The target is an extradiol dioxygenase from Gammaproteobacteria.

Target sequence, possibly a single domain of the enzyme: MAICRVDTVSIPVSDQNQALQFYRDVLGFELIRDHAESQQTRWVQLVPKGAETTISLVKPFAGMEAGGIQGLVVQTYDIQSTHQELTGRGVALSEIITMMEGRFATFNDPDGNGWVLIESTGSMLA

Starting minibinder sequence: MESLREEARRAYRRAEAELERRRRRGLPVDASLFIHYFLEYLPPSVGRKYTMVEIFEELAKVVRE

Predicted complex (target, then binder):
């Protein structure tokens, strides 16, 4: 097995400052890199606290459109608490959907990139 | 009329049928698998017209039926 993990997922955004504010300040992701390679190129990389797979907030390339990715998935240990917190911060989330298979909700970032928030079934301490 | 609610209901029922078939075969199921089938059974036109939140709000209503 040569591939060991997904390193980075590129998220196409129209304004890296606006997106950084959303992902860091609203979602609580940890900023790990904000570096200008040139006047036209800026590398903005974040990770959920304690996780390994990162996201990169990029200007669209190669046929991407800002906000054009749907179905990105993240987990929480307590979806009720997370949903309340994010709603209070101004995120327009769907209601929590409860099924036998688990609980989940969705939200979009400022550009319309779509995320699914799934409650972890393992260690639910919160 | 093919409303978003009707499209979500159809996709929901098909996704649940897939998960039920897996359960009967003793295969694992989870929320990620449900979401995969639900999105797969939505027509591409729905994805072009509606956001994920709009689609899942309708799903929530269907689940409550």
């Amino acid at each position: 097995m040569a591939i060991c993990r997904v390193d980075t997922v590129s998220i196409p955004v129209s304004d890296q400052n606006q997106a950084l504010q959303f992902y860091r300040d609203v979602l609580g992701f940890e900023l790990i890199r904000d570096h200008a390679e040139s006047q036209q190129t800026r590398w903005v990389q974040l990770v959920p606290k304690g996780a390994e797979t990162t996201i990169s907030l990029v200007k669209p390339f190669a046929g991407m459109e800002a906000g054009g990715i749907q179905g990105l998935v993240v987990q929480t240990y307590d979806i009720q608490s997370t949903h309340q917190e994010l709603t209070g911060r101004g995120v327009a989330l769907s209601e929590i959907i409860t099924m036998m298979e688990g609980r989940f909700a969705t939200f979009n970032d400022p550009d319309g990139n779509g995320w699914v928030l799934i409650e972890s079934t393992g260690s639910m301490l919160a | 009329m093919e409303s978003l609610r009707e499209e979500a209901r159809r996709a929901y029922r098909r996704a649940e049928a897939e998960l039920e078939r897996r359960r009967r075969r003793g295969l694992p199921v989870d929320a990620s698998l449900f979401i995969h089938y639900f999105l797969e059974y939505l027509p591409p036109s729905v994805g072009r017209k509606y956001t994920m939140v709009e689609i899942f709000e309708e799903l929530a209503k269907v689940v409550r039926e």

All structures and changes in binding described here are computed predictions, and none has been tested by experiment.

Step 1. The starting design is the first reference for comparison. Its M52, in helix 4, packs against target Q70, T106 and G114 and makes a backbone hydrogen bond to T106. How does the mutation M52->L change predicted binding?

Result: It boosts predicted binding, and this variant becomes the reference. L52 still rests on target T106 and G114 and now meets W115, while the Q70 contact and the hydrogen bond drop away. The branched, less flexible leucine may fit this patch well enough to outweigh those losses.

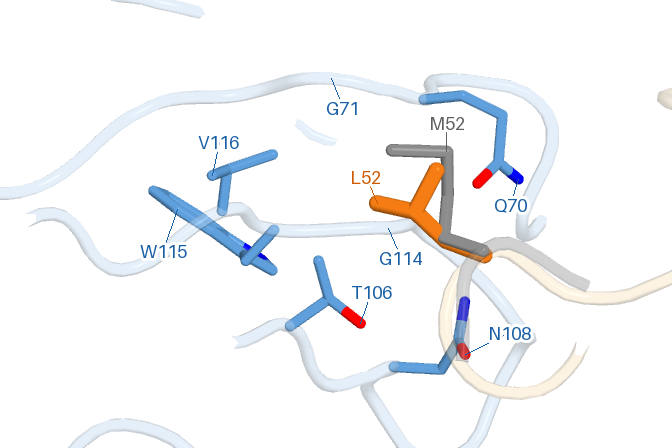
Binder M52->L near target Q70, T106, G114 and W115, with the old side chain in gray, the new one in orange and target residues in blue. Here and below, any dashes link polar atoms that lie close in one sampled model; the text counts only contacts that most of the models share.

Step 2. In binder helix 4, A60 lies against target E95 and I97, and V63 against target M99. Is A60->E + V63->A harmful or helpful to the modeled complex?

Result: Very harmful in the model, so neither mutation is kept. The binder cannot be placed reliably, leaving its new contacts unknown. Glutamate may crowd and repel target E95, and alanine may cover M99 poorly, but the two effects cannot be separated.

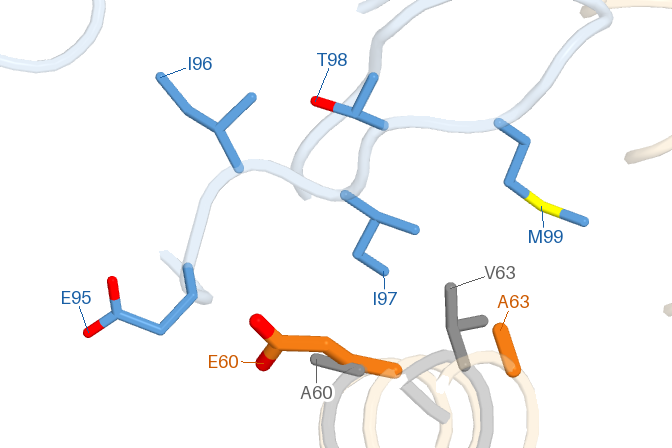
Binder A60->E + V63->A with target E95, I97 and M99.

Step 3. A60->H alone replaces the binder alanine that sits against target E95 and I97. Is this variant predicted to be the better binder?

Result: No, it is predicted worse, and A60 stays. Its position on the target is uncertain. Both replacements tried here are larger than alanine, which suggests there is little room between the helix and the target.

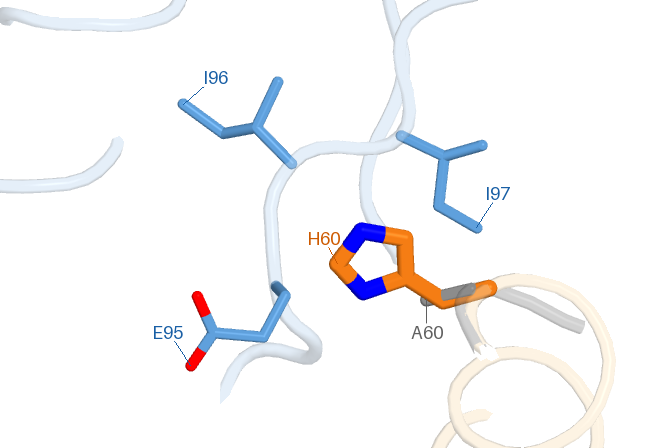
Binder A60->H beside target E95, I96 and I97.

Step 4. A31, in binder helix 2, forms a backbone-to-backbone hydrogen bond with target E101. Does A31->K confer improved recognition of the target?

Result: No, predicted recognition worsens greatly, and the reference stands. No dependable arrangement of the complex emerges. Lysine has the same backbone groups as alanine, so the likelier problem is fitting its long, charged side chain where the chains come so close.

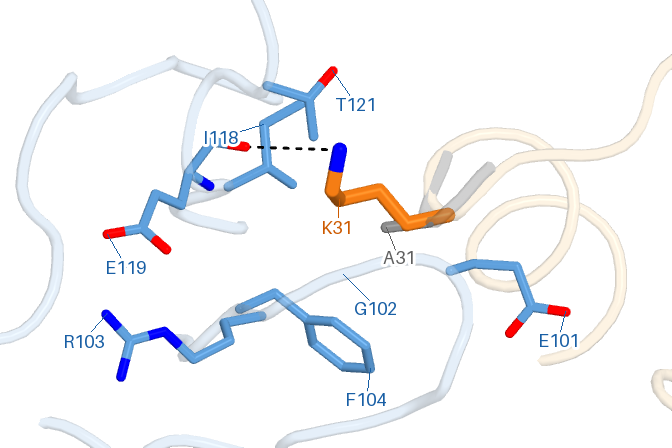
Binder A31->K with target E101, G102, F104 and I118.

Step 5. F56, in binder helix 4, nestles against target I97, F104 and T106. Would F56->Q likely compromise the binder's hold on the target?

Result: Yes, the predicted hold is severely compromised, and F56 is retained. The model gives no trustworthy view of the new contacts. A polar amide is probably a poor substitute for an aromatic ring on this largely hydrophobic strand surface.

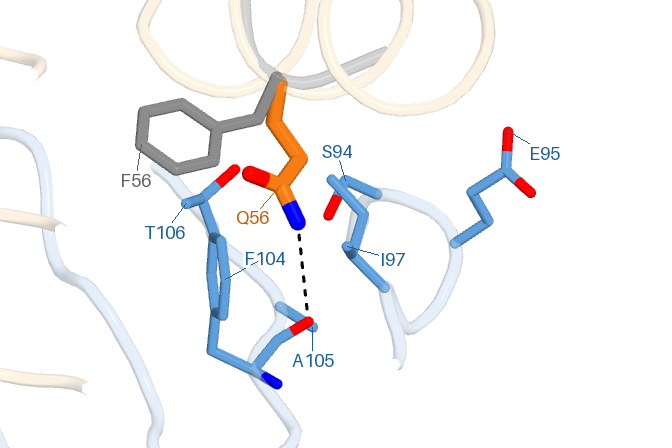
Binder F56->Q facing target I97, F104 and T106.

Step 6. E57, in binder helix 4, touches target S94 and hydrogen-bonds to the backbone of target E95, close to that residue's negative charge. How does E57->K change predicted binding?

Result: It erodes predicted binding and is dropped. Reversing the charge looks attractive on paper, yet the binder no longer docks convincingly. Lysine cannot accept a hydrogen bond with its charged side chain, so it may forfeit the link to the target backbone.

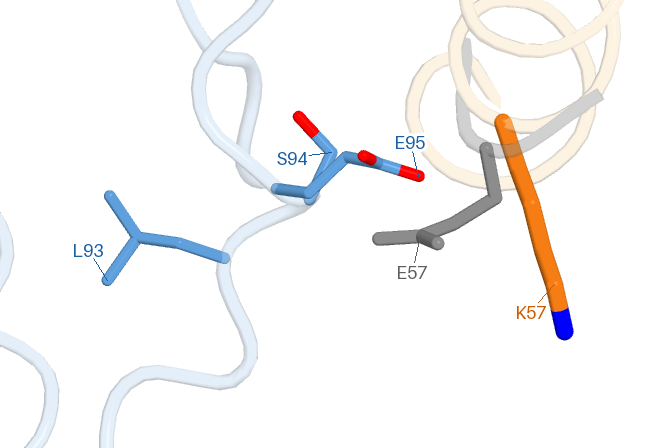
Binder E57->K next to target L93, S94 and E95.

Step 7. R64, near the end of binder helix 4, forms a salt bridge with target E95. Is R64->L harmful or helpful to the complex?

Result: Harmful, by prediction, so R64 remains. The geometry of the variant complex is in doubt, but leucine cannot form a salt bridge, and losing that attraction is a plausible cause.

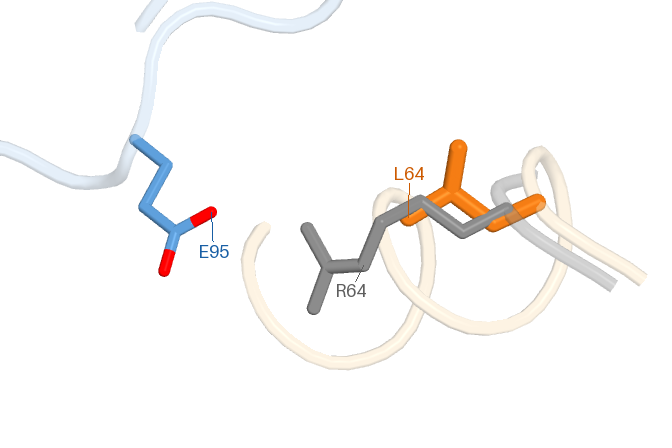
Binder R64->L and target E95.

Step 8. F56->E puts an acid in place of the binder ring that covers target I97, F104 and T106. Is this variant predicted to be the better binder?

Result: No, it is predicted worse, and the reference is unchanged. As with glutamine, the placement is unreliable, and lost hydrophobic packing is the likely cost. The contacts do not explain why glutamate suffers less than glutamine.

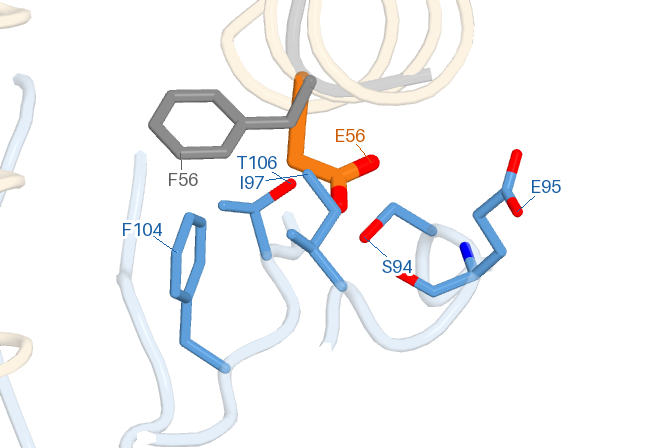
Binder F56->E with target E95, I97, F104 and T106.

Step 9. L39, in binder helix 2, has no consistent contact with the target. Does L39->M confer improved recognition?

Result: Yes, predicted recognition improves, and M39 joins L52 in the reference. The methionine lies against target loop residues Q70 and G71. Its longer, unbranched side chain appears to reach a surface that leucine misses.

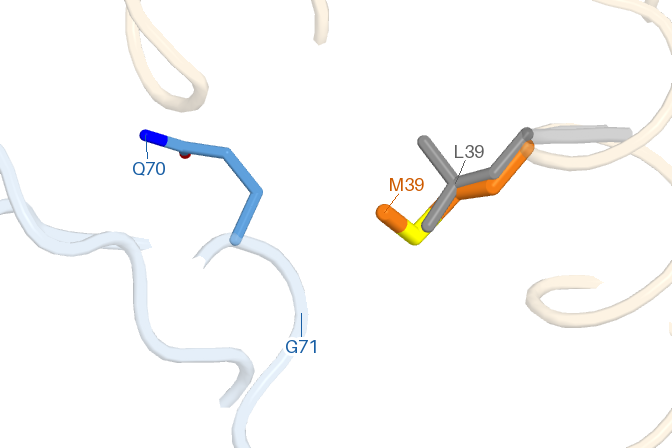
Binder L39->M near target Q70 and G71.

Step 10. In the current reference, binder A31 touches target F104 as well as making its backbone hydrogen bond with target E101. Would A31->P likely compromise the binder's hold?

Result: Yes, the hold is expected to loosen, and A31 stays. P31 presses against target E101, but both the hydrogen bond and the F104 contact are gone. Proline lacks an amide hydrogen and constrains the backbone, either of which could account for the broken bond.

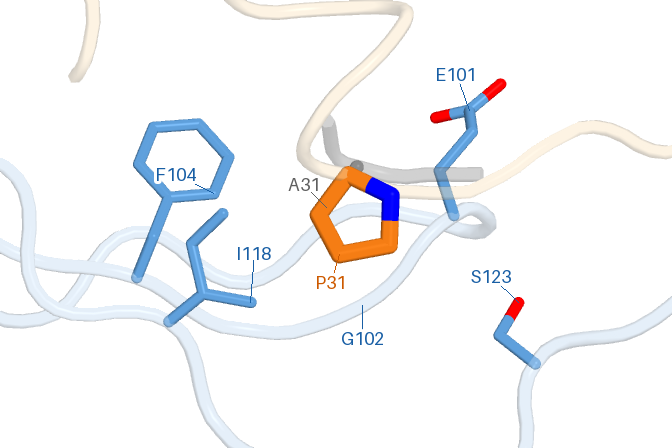
Binder A31->P with target E101, G102, F104 and I118.

Step 11. Binder F56 covers target I97, F104 and T106, while its neighbor E57 meets target S94 and hydrogen-bonds to the E95 backbone. How does F56->E + E57->L change predicted binding?

Result: It sharply erodes predicted binding, and the pair is discarded. No clear binding mode is found. F56->E is already unfavorable alone, and leucine may add to the damage because its side chain cannot hydrogen-bond, although E57->L is not tested separately.

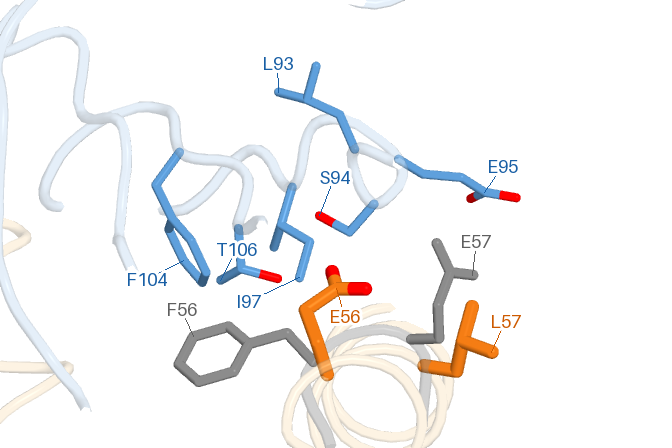
Binder F56->E + E57->L with target S94, E95, I97, F104 and T106.

Step 12. Target E101 makes a salt bridge with R23 of binder helix 1 and a backbone hydrogen bond with binder A31, which also touches target F104. Is R23->Y + A31->R harmful or helpful to the complex?

Result: It is predicted to be very harmful, and neither mutation is carried forward. The structure is too uncertain to assign contacts. Tyrosine removes the charge needed for the salt bridge, and arginine may crowd the target loop, but this step cannot apportion the loss.

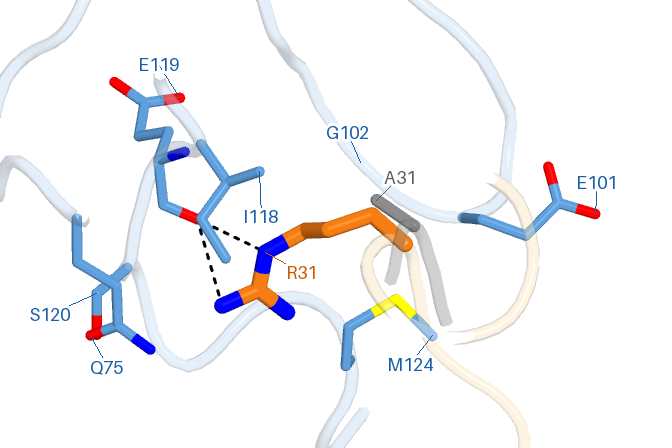
Binder A31->R, one mutation of the pair, with target E101, G102, I118 and E119.

Step 13. Binder A31 engages target E101 and F104, and binder R64 pairs with target E95. Is the A31->I + R64->A variant predicted to be the better binder?

Result: No, it is predicted far worse, and the reference holds. I31 touches target M99, E101, G102, F104 and I118 but lacks the backbone hydrogen bond, and A64 makes no lasting contact. Elsewhere, binder I35 loses target I118, and binder M39 loses target G71. Isoleucine may be displacing helix 2, though the missing salt bridge could matter too. More contacts at one residue need not make a better interface.

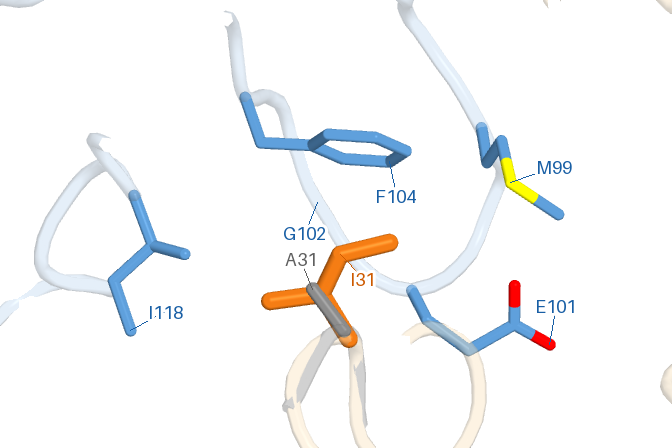
Binder A31->I with target M99, E101, G102, F104 and I118.

Step 14. In binder helix 1, E16 sits near the similarly charged target E101, and L19 leans on that same residue. Does E16->Q + L19->D confer improved recognition?

Result: No, predicted recognition worsens, so E16 and L19 remain. Q16 only grazes target M99, while D19 keeps the contact with E101 and brings a negative charge to it. The pair probably trades one repulsion for another, and any benefit of Q16 alone is unknown.

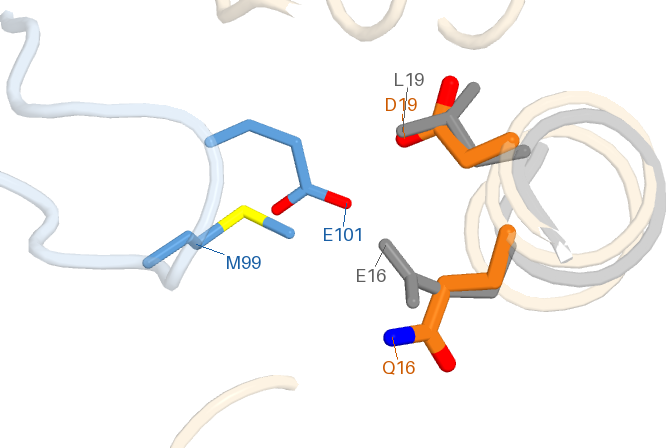
Binder E16->Q + L19->D near target M99 and E101.

Step 15. A31->R now comes alone, replacing the binder alanine that bonds to the backbone of target E101 and touches F104. Would it likely compromise the binder's hold?

Result: Yes, the predicted hold weakens greatly, and alanine is kept. The binder has no well-defined placement even with R23 intact, so this mutation is enough to cause a large loss like that in step 12. Together with lysine, proline and isoleucine, it suggests that this position needs a small side chain and an available backbone.

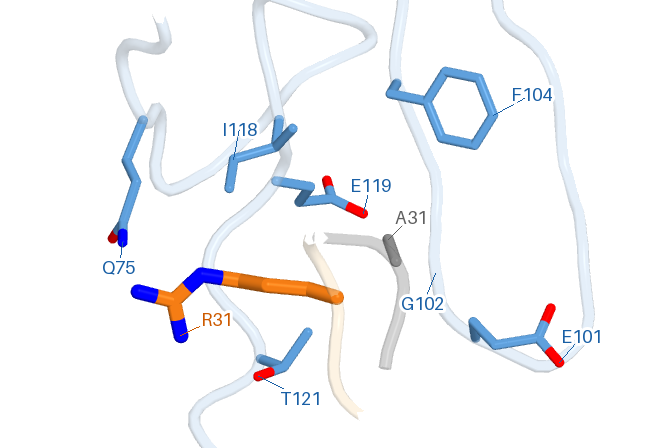
Binder A31->R with target E101, G102, F104 and I118.

Step 16. G47, in binder helix 3, makes no regular contact with the target. How does G47->F change predicted binding?

Result: It boosts predicted binding, and F47 enters the reference alongside M39 and L52. The ring settles against target Q70, and binder L52 recovers the backbone hydrogen bond to target T106. The added bulk probably fills open space at the interface edge and may steady the neighboring helix.

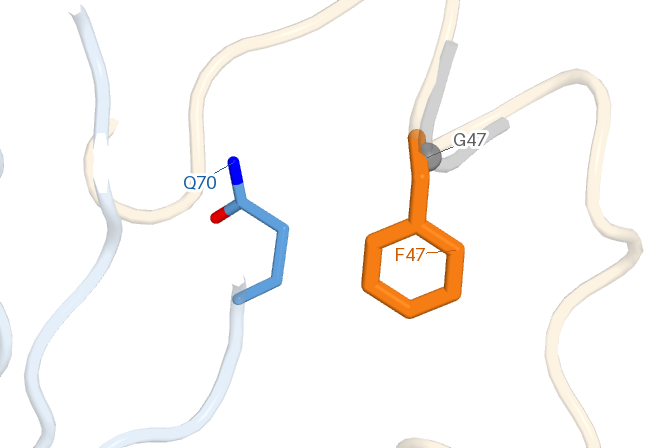
Binder G47->F beside target Q70.

Step 17. Y12, in binder helix 1, only brushes target M99. Binder E57 contacts target S94 and hydrogen-bonds to the backbone of the like-charged target E95. Is Y12->F + E57->N harmful or helpful to the complex?

Result: Helpful, according to the prediction, and both mutations are kept. F12 remains marginal at target M99. N57 preserves the S94 contact and the hydrogen bond without placing a negative charge near E95. Relief of that repulsion is a plausible reason, but neither mutation is tested alone, so the gain belongs to the pair.

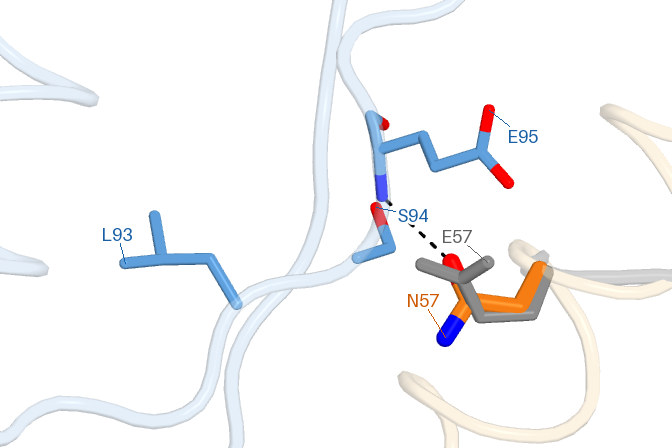
Binder E57->N with target L93, S94 and E95.

The best design overall carries Y12->F + L39->M + G47->F + M52->L + E57->N. It is predicted to bind far better than the starting design, and its interface is modeled with confidence.

Final sequence: MESLREEARRAFRRAEAELERRRRRGLPVDASLFIHYFMEYLPPSVFRKYTLVEIFNELAKVVRE

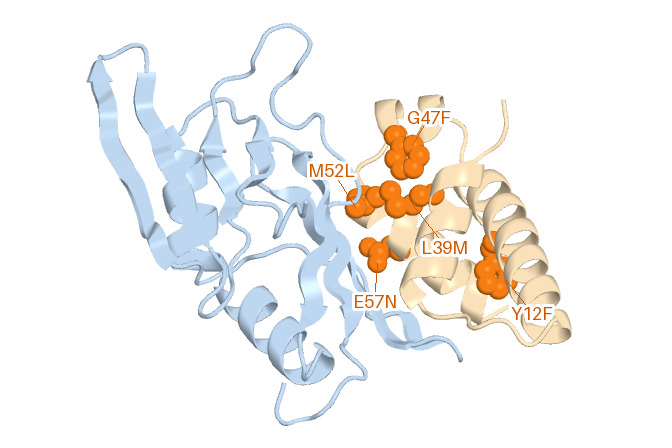
The whole final complex, with the target in pale blue, the binder in pale orange and the side chains that differ from the start as orange spheres.

The predictions favor a binder that covers the target's strands with hydrophobic side chains. Central to this is an aromatic residue at binder position 56, over target I97, F104 and T106. Binder F34, I35, V53, L59 and V63 extend the packing across target L93, I97, M99, F104, F107, V116 and I118, although none is varied alone. Leucine is favored at binder position 52, against target T106, G114 and W115, as are methionine at 39 and phenylalanine at 47, which reach the target's Q70 loop.

Around that core, the predictions favor partners suited to the target's acidic loops: binder arginines at 23 and 64 for target E101 and E95, alanine at 31 for the backbone bond to E101, and alanine at 60 for a close approach to E95 and I97. Binder position 57 seems best served by a neutral side chain that can accept a hydrogen bond, such as asparagine, tested here only together with F12. The changes to avoid in the binder are bulk at 31 or 60, proline at 31, polar or charged residues at 56, lysine at 57, loss of the salt bridge at 64 and, probably, new negative charge beside target E95 or E101.